# Designing a minibinder for a DUF1810 domain-containing protein

The target is a DUF1810 domain-containing protein.

Target sequence: MVSTSDPFDLQRFVDAQDPVYDTVIAELRAGRKRTHWIWFIFPQLRGLGRSPTAQHYGIASREEAVAYLAHDVLGPRLRECTRLVLAIEGRSIGEAFGSPDDLKLRSSMTLFARCADDNADFLAVLDKFYGGEPDPATVSRL

Starting binder sequence: SRYNKIAKKQVEEFEERVMKPFDYVGADLAAEASTEEGEEKYEEFSAAMYKFELAMLKLKKLL

Folding the sequences together gives this model.
């Protein structure tokens, strides 16, 4: 019979995050991304990235983003990472994340701002680092 | 063990001498990422680096 179901395979994010999450947190606290984790820490809509990795970790729908936010591991991790981004001082987001990962962060914050009931932190990142401007490619696809 | 100490030094040397220079390759590819072709190369490089970084973390946990 159907067991505990993961209809979106959100486990793929847990599997990618678990071995590197302490590294991610340390880099965000230092205000400078140094290793390569943007796709599965700050996911964006599928189709915005062309690589196989970007496709694999792409969020396919609003329903998947809602499930991601409701996930008892992924939701809290996204909110923790978002708050650490908000705490970055003394540098632009381009300096902190590098190009083009700073654009992926904008897409991710736009996605979750549009899908979360409590979206204040996602909107605050857009305000602080992107002039309050959402990613138009994400908006047009939702 | 003494082999663990040697391996820890070798991992540190590998990170400094081999992995760190890839930051310069990443910076060059990022500079080209403004084009569609450049973005694809940067994405492929970044995905390969993730796998590399993951393998290094797993090795460090064994030492």
């Amino acid at each position: 019979m159907v067991s505990t179901s993961d209809p979106f395979d959100l486990q793929r994010f847990v599997d990618a995050q678990d071995p590197v999450y302490d590294t991610v947190i340390a880099e965000l606290r230092a205000g400078r991304k140094r290793t390569h984790w943007i796709w599965f820490i700050f996911p964006q809509l599928r189709g915005l990235g062309r690589s196989p990795t970007a496709q694999h970790y792409g969020i396919a729908s609003r329903e998947e983003a809602v499930a991601y936010l409701a996930h008892d591991v992924l939701g809290p991790r996204l909110r923790e990472c978002t708050r650490l981004v908000l705490a970055i001082e003394g540098r632009s987001i381009g300096e902190a994340f590098g190009s083009p990962d700073d654009l992926k962060l904008r897409s991710s914050m736009t996605l979750f701002a549009r899908c979360a009931d409590d979206n204040a932190d996602f909107l605050a990142v857009l305000d602080k680092f992107y002039g309050g401007e959402p990613d138009p490619a994400t908006v047009s696809r939702l | 063990s003494r082999y663990n100490k040697i391996a820890k030094k070798q991992v540190e040397e590998f990170e400094e001498r081999v992995m760190k220079p890839f930051d310069y390759v990443g910076a060059d590819l990022a500079a080209e990422a403004s084009t569609e072709e450049g973005e694809e190369k940067y994405e492929e490089f970044s995905a390969a680096m993730y796998k590399f970084e993951l393998a290094m973390l797993k090795l460090k946990k064994l030492l």

All structures and binding outcomes here are computed predictions, not measurements.

## Helix 2 and the surface around target W39

Round 1. Is E39W+S46W+Y50I an improvement or a regression over the starting design, our first reference? Binder E39 forms a salt bridge with target R50, and S46 rests against target H36 and W39. Binder Y50 contacts target W39 and F40 and hydrogen-bonds to the backbone of target A16.

Prediction: A large regression. The variant cannot be placed reliably on the target. Tryptophan may be too bulky at position 46, but the three effects cannot be separated.

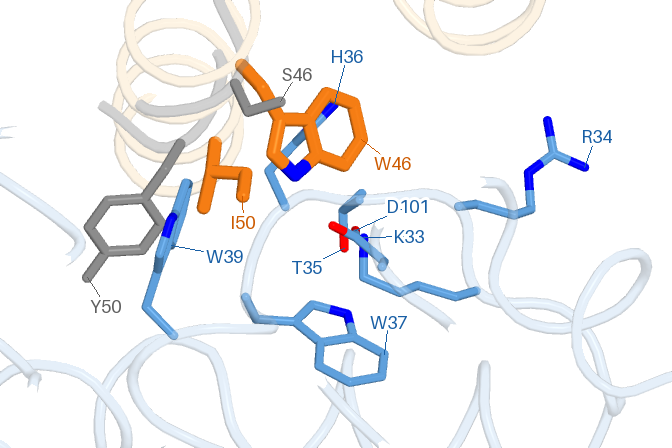
Y50I and S46W laid onto the earlier pose near target H36 and W39, with old side chains gray, new ones orange and target residues blue. In every panel, a dashed line is a polar contact in that particular model; a bond that most other predictions lack is treated as absent in the text.

Round 2. Would E43D+Y50F+K58R help or hurt the interaction? Binder E43 hydrogen-bonds to target W39 and S51 and pairs with target K104. Binder Y50 sits as before, and K58 has no steady partner.

Prediction: Help, and this becomes the reference. D43 keeps those polar bonds and also nestles against target W39. F50 gives up the backbone bond and lies against target V20, H36 and F40, while R58 grazes target P19. Binder E40 gains contacts with target R50 and S51. The shorter acid may seat the helix better, though no mutation can take sole credit.

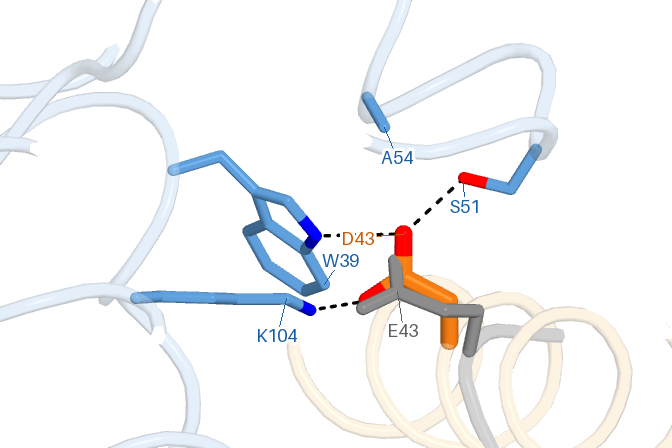
E43D beside target W39, S51 and K104.

Round 3. Does predicted binding survive V11I+D43E+S46D intact? Binder V11, in helix 1, makes no lasting contact. D43 links target W39, S51 and K104, and S46 meets target H36 and W39.

Prediction: No, it weakens greatly, leaving no dependable pose. A longer acid at 43 and a new charge at 46 may both fit poorly around the target's tryptophan.

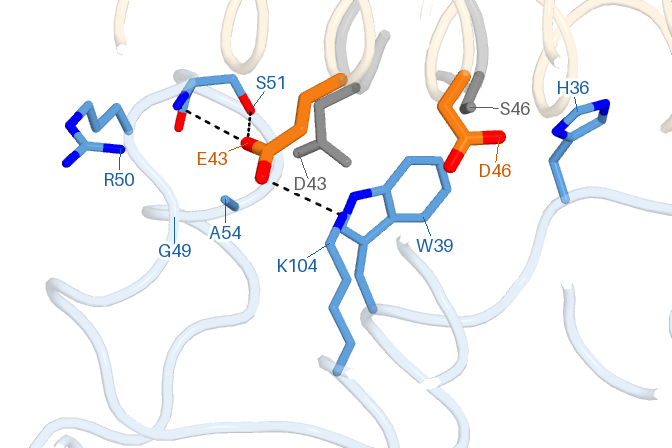
D43E and S46D near target H36, W39, S51 and K104.

Round 4. How does D43Q fare against the reference? It puts a longer, neutral amide in place of the acid bonded to target W39, S51 and K104.

Prediction: It fares far worse, and its placement is uncertain. This lone mutation shows that position 43 matters. Glutamine can hydrogen-bond but cannot form the salt bridge, so lost charge, extra length or both are likely responsible.

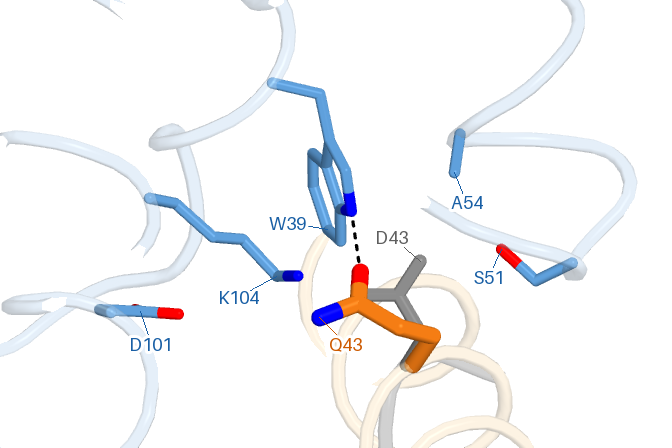
D43Q among target W39, S51 and K104.

Round 5. Is E40V expected to be a stronger or a weaker binder than the reference? Binder E40 leans on target R50 and S51, forming a salt bridge with the arginine.

Prediction: Neither; its computed binding is about equal, and the reference stays. Valine touches both residues without the charge pair, suggesting that this salt bridge adds little.

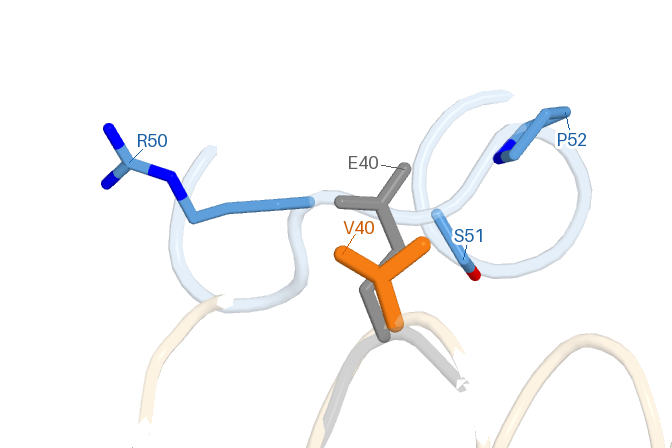
E40V next to target R50, S51 and P52.

Round 6. A colleague asks whether D43W+A47M+E53T is predicted to bind more poorly or more strongly. What would you say? Binder D43 bonds to target W39, S51 and K104, and A47 touches target W39 and T53. Binder E53 lies against target T35 and H36, hydrogen-bonding to the histidine's side chain and backbone.

Prediction: Far more poorly, with no trustworthy pose. The two larger side chains may crowd target W39, and threonine may be too short to bond with target H36.

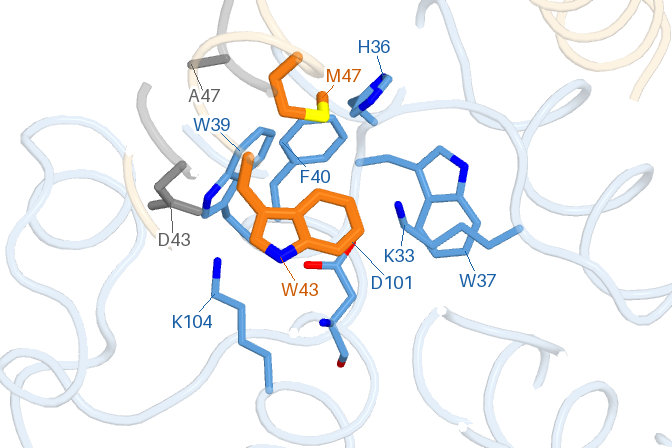
D43W and A47M laid onto the earlier pose near target W39, F40 and K104.

## Helix 1 and the contact face of helix 2

Round 7. Is P21A an improvement or a regression? Binder P21 sits in helix 1 without steady target contact.

Prediction: An improvement, and it is carried into the new reference. A21 has no regular partner either, so contacts do not explain the gain. Alanine may steady the helix by supplying the backbone hydrogen bond that proline cannot donate.

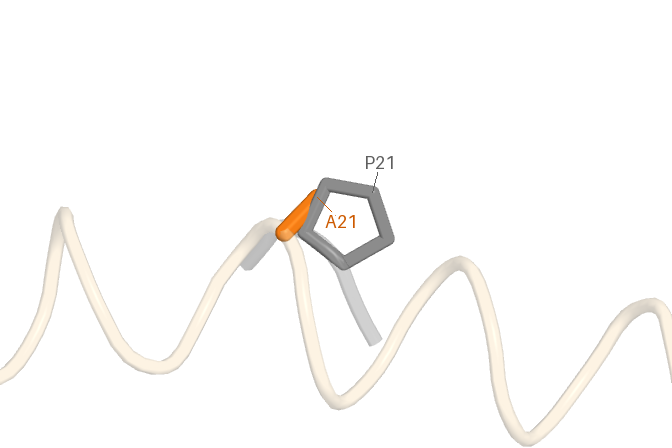
P21A, with no target residue close enough to draw.

Round 8. Would D43E+S46D+L54Q help or hurt? Binder D43 and S46 both adjoin target W39, while L54 rests on target P19.

Prediction: Hurt, badly. No reliable complex emerges, as in round 3, which casts suspicion on the shared D43E+S46D pair. Glutamine may also suit the target's nonpolar proline less than leucine does.

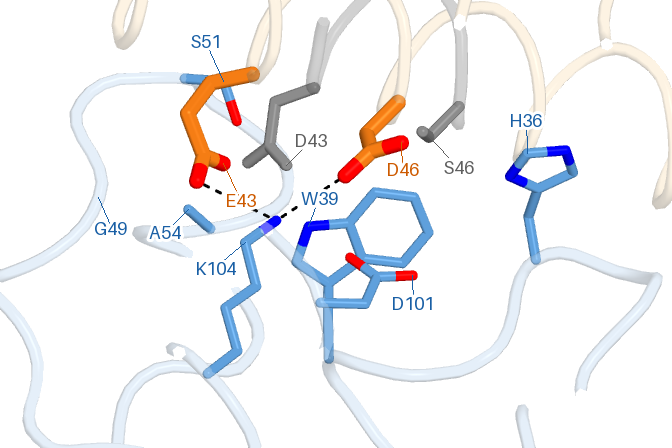
D43E and S46D with target H36, W39, D101 and K104.

Round 9. Does modelled binding come through D43E+E44K+L54Q intact? Binder E44 has no consistent contact, D43 holds target W39, S51 and K104, and L54 touches target P19.

Prediction: No, it weakens sharply. E43 retains the polar bonds but no longer lies snugly against target W39. K44 finds no partner, Q54 only brushes target A16 and P19, and binder E40 loses target R50 and S51. Looser packing along the helix is a plausible cause.

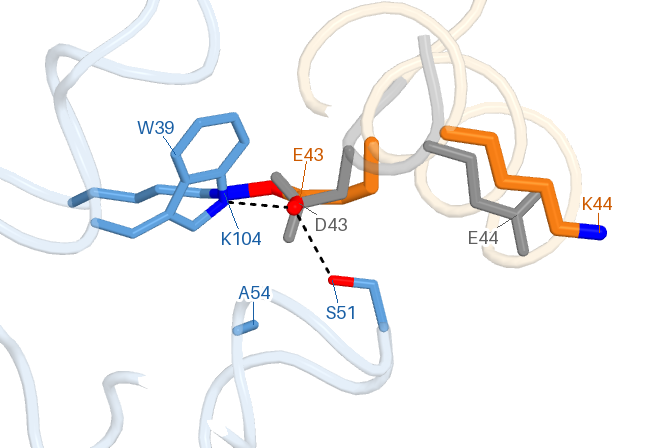
D43E and E44K near target W39, S51 and K104.

Round 10. How does F22M+Y24P+L62S compare with the reference? Binder F22 and Y24 lie in helix 1 and L62 near the end of helix 2, none in sustained contact with the target.

Prediction: It fares better, and all three mutations pass into the reference. The new residues also stay off the interface. Binder F50 gains target W39 and loses target V20, while S46 loses target H36. The effect may be indirect, through the binder's shape, but the contacts leave it unexplained.

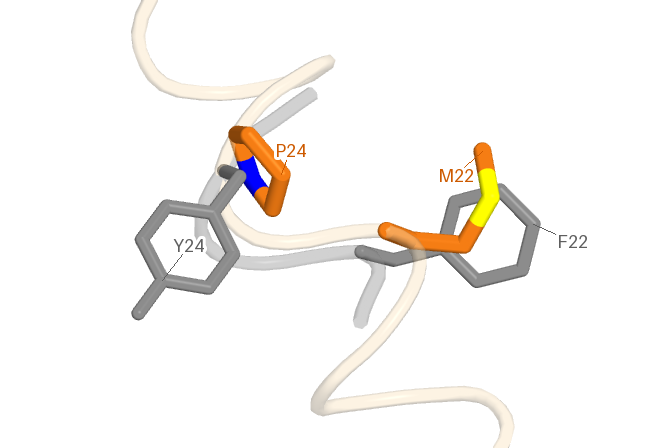
F22M and Y24P, with no target residue within drawing range.

## Helix 2 along target H36, P100 and K104

Round 11. Which would you expect E36W+S46Q+E53V to be: a stronger binder or a weaker one? Binder E36 forms a salt bridge with target R50, S46 touches target W39, and E53 hydrogen-bonds to target H36.

Prediction: A much weaker one. W36 lies against target L48, G49 and K104, and Q46 hydrogen-bonds to target K33, H36 and D101. However, V53 merely skims target V20, and F50 trades target H36 and W39 for V20. The new bonds apparently cannot repay what is lost.

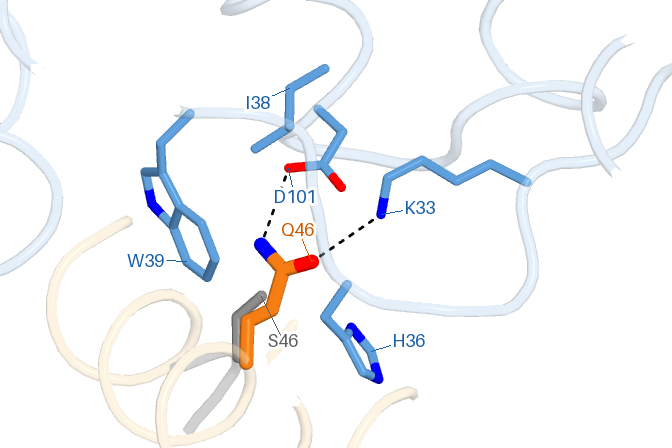
S46Q among target K33, H36, W39 and D101.

Round 12. Your colleague wants an opinion on M19K+D43E+L54I: is its predicted binding stronger or poorer? Binder M19 grazes target R34, D43 bonds to target W39, S51 and K104, and L54 meets target P19.

Prediction: Much poorer. K19 has no stable contact, while E43 and I54 keep their partners. Yet binder E40 no longer rests on target R50 and S51, and A47 leaves target T53. The longer glutamate may preserve its own bonds by displacing its neighbours.

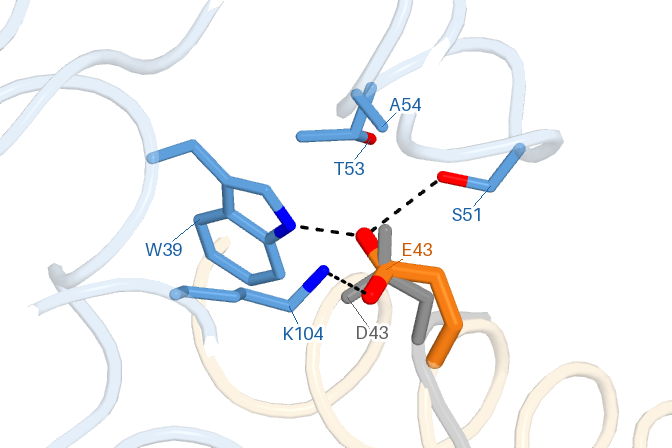
D43E beside target W39, S51, T53 and K104.

Round 13. Does Y42F+D43L+S46A mark an improvement or a regression? Binder Y42 lies on target P100, D43 links target W39, S51 and K104, and S46 touches target W39.

Prediction: A severe regression, with no convincing placement. Every mutation removes a polar group. Given round 4, leucine is the likeliest culprit, since its side chain can form none of aspartate's polar bonds.

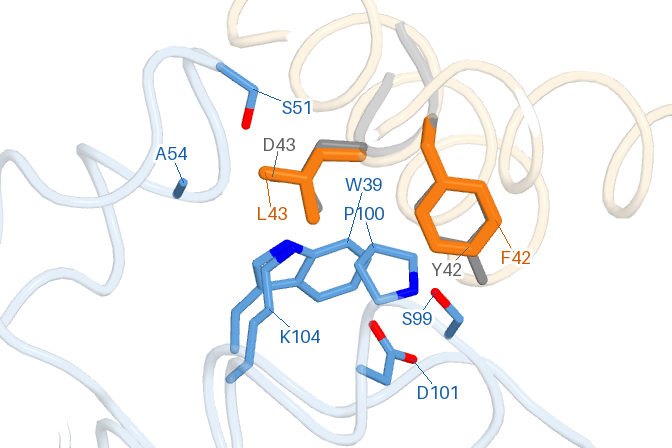
D43L and Y42F laid onto the earlier pose near target W39, S51, P100 and K104.

Round 14. Would A33S+E44F+S46T help or hurt? Binder A33, in the loop, contacts target P100. Binder E44 just reaches target P52, and S46 sits against target W39.

Prediction: Hurt, by a wide margin, and there is no reliable pose to explain why. Branched threonine might fit poorly where serine sits, but either other mutation could be responsible.

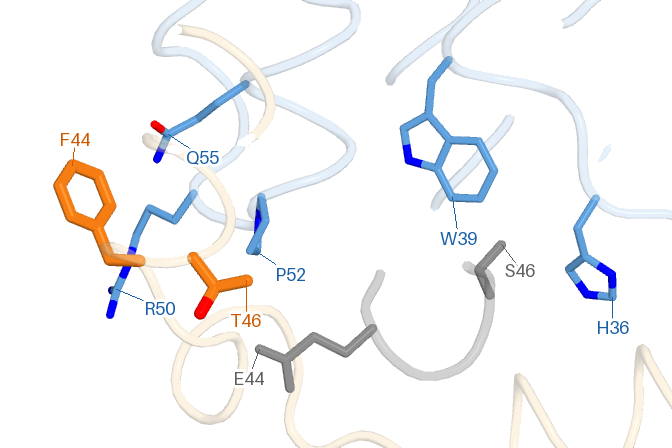
S46T and E44F laid onto the earlier pose near target H36, W39 and P52.

Round 15. Does computed binding survive R2K+Y42E+S46D intact? Binder R2 has no steady partner, Y42 rests on target P100, and S46 on target W39.

Prediction: No, it weakens greatly. K2 stays clear and E42 still meets target P100. D46 touches target H36 and W39 but lies near the negatively charged target D101, suggesting repulsion. Binder E44 gains target S51 and P52, but A33 loses target P100, F50 loses target W39, and E39 loses a salt bridge to target K104.

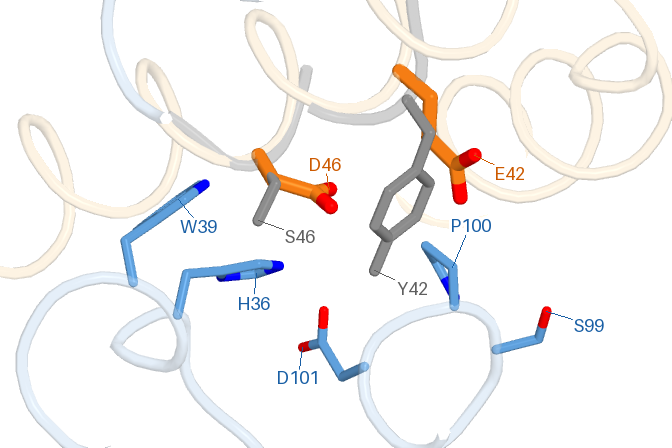
S46D and Y42E near target W39, P100 and D101.

## The binder's ends and the patch around target F40

Round 16. How does Y3M fare against the reference? Binder Y3, early in helix 1, makes no persistent target contact.

Prediction: About equally, so the reference is unchanged. Methionine also stays off the target, which probably explains the tolerance.

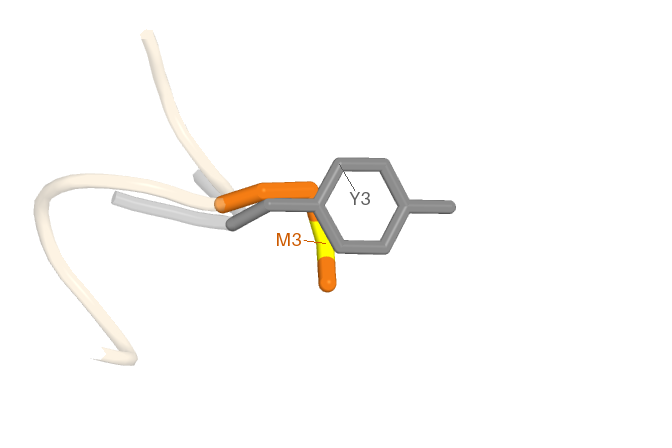
Y3M, with no target residue near enough to show.

Round 17. Is D43G+F50Y+K61R predicted to be a stronger binder or a weaker one? Binder D43 bonds to target W39, S51 and K104, F50 lies among target H36, W39 and F40, and K61 brushes target P19.

Prediction: A far weaker one. Y50 and R61 hydrogen-bond to the backbone of target A16 and P19 respectively, and the tyrosine ring meets target V20 and F40. But G43 scarcely reaches target W39 and S51, and A47 loses target W39 and T53. Removing the aspartate probably outweighs the added bonds.

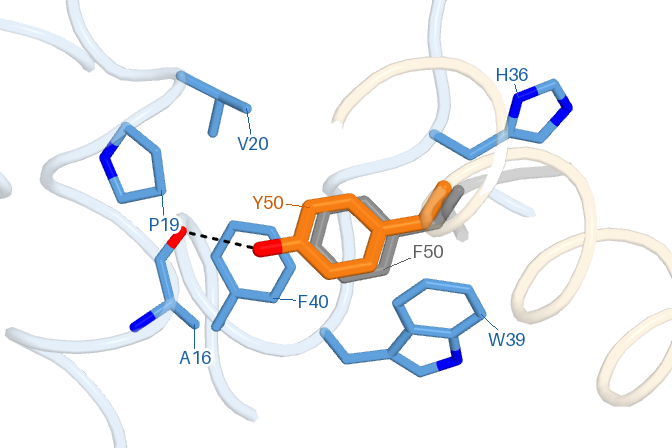
F50Y among target A16, V20, H36, W39 and F40.

## The whole interface

The best design is the round 10 reference, predicted to bind far better than the start. It carries E43D+Y50F+K58R, P21A and F22M+Y24P+L62S.

Final binder sequence: SRYNKIAKKQVEEFEERVMKAMDPVGADLAAEASTEEGEEKYDEFSAAMFKFELAMLRLKKSL

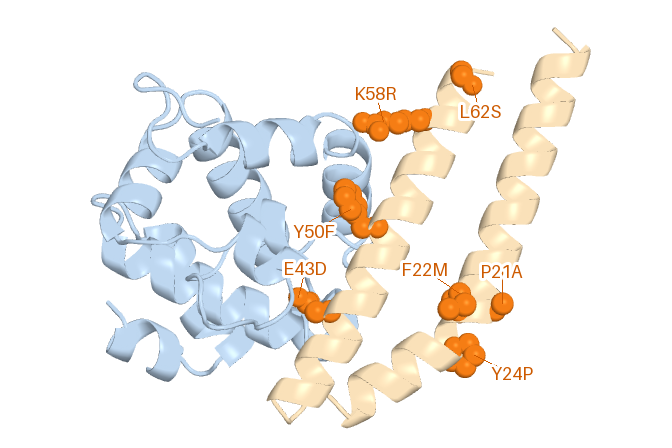
The final complex, with the target pale blue, the binder pale orange and side chains that differ from the start as orange spheres.

The predictions favor a helix anchored by aspartate at binder position 43, joining target W39, S51 and K104. Every variant replacing it fares far worse, even with glutamate, although only glutamine is tested alone. They also favor small, uncharged S46 and A47 against target W39, aromatic F50 among target H36, W39 and F40, and E53 bonded to target H36. At the edges, binder Y42 covers target P100, and nonpolar L54 and L57 cover target P19 and V20. These further preferences rest on combined mutations or modelled contacts alone.

Binder position 40 tolerates valine in place of its acid, and away from the interface alanine is favored over proline at 21. The predictions argue against bulk beside target W39, an acid at binder position 46 near target D101, and giving up the polar bonds of D43 or E53 for new contacts elsewhere.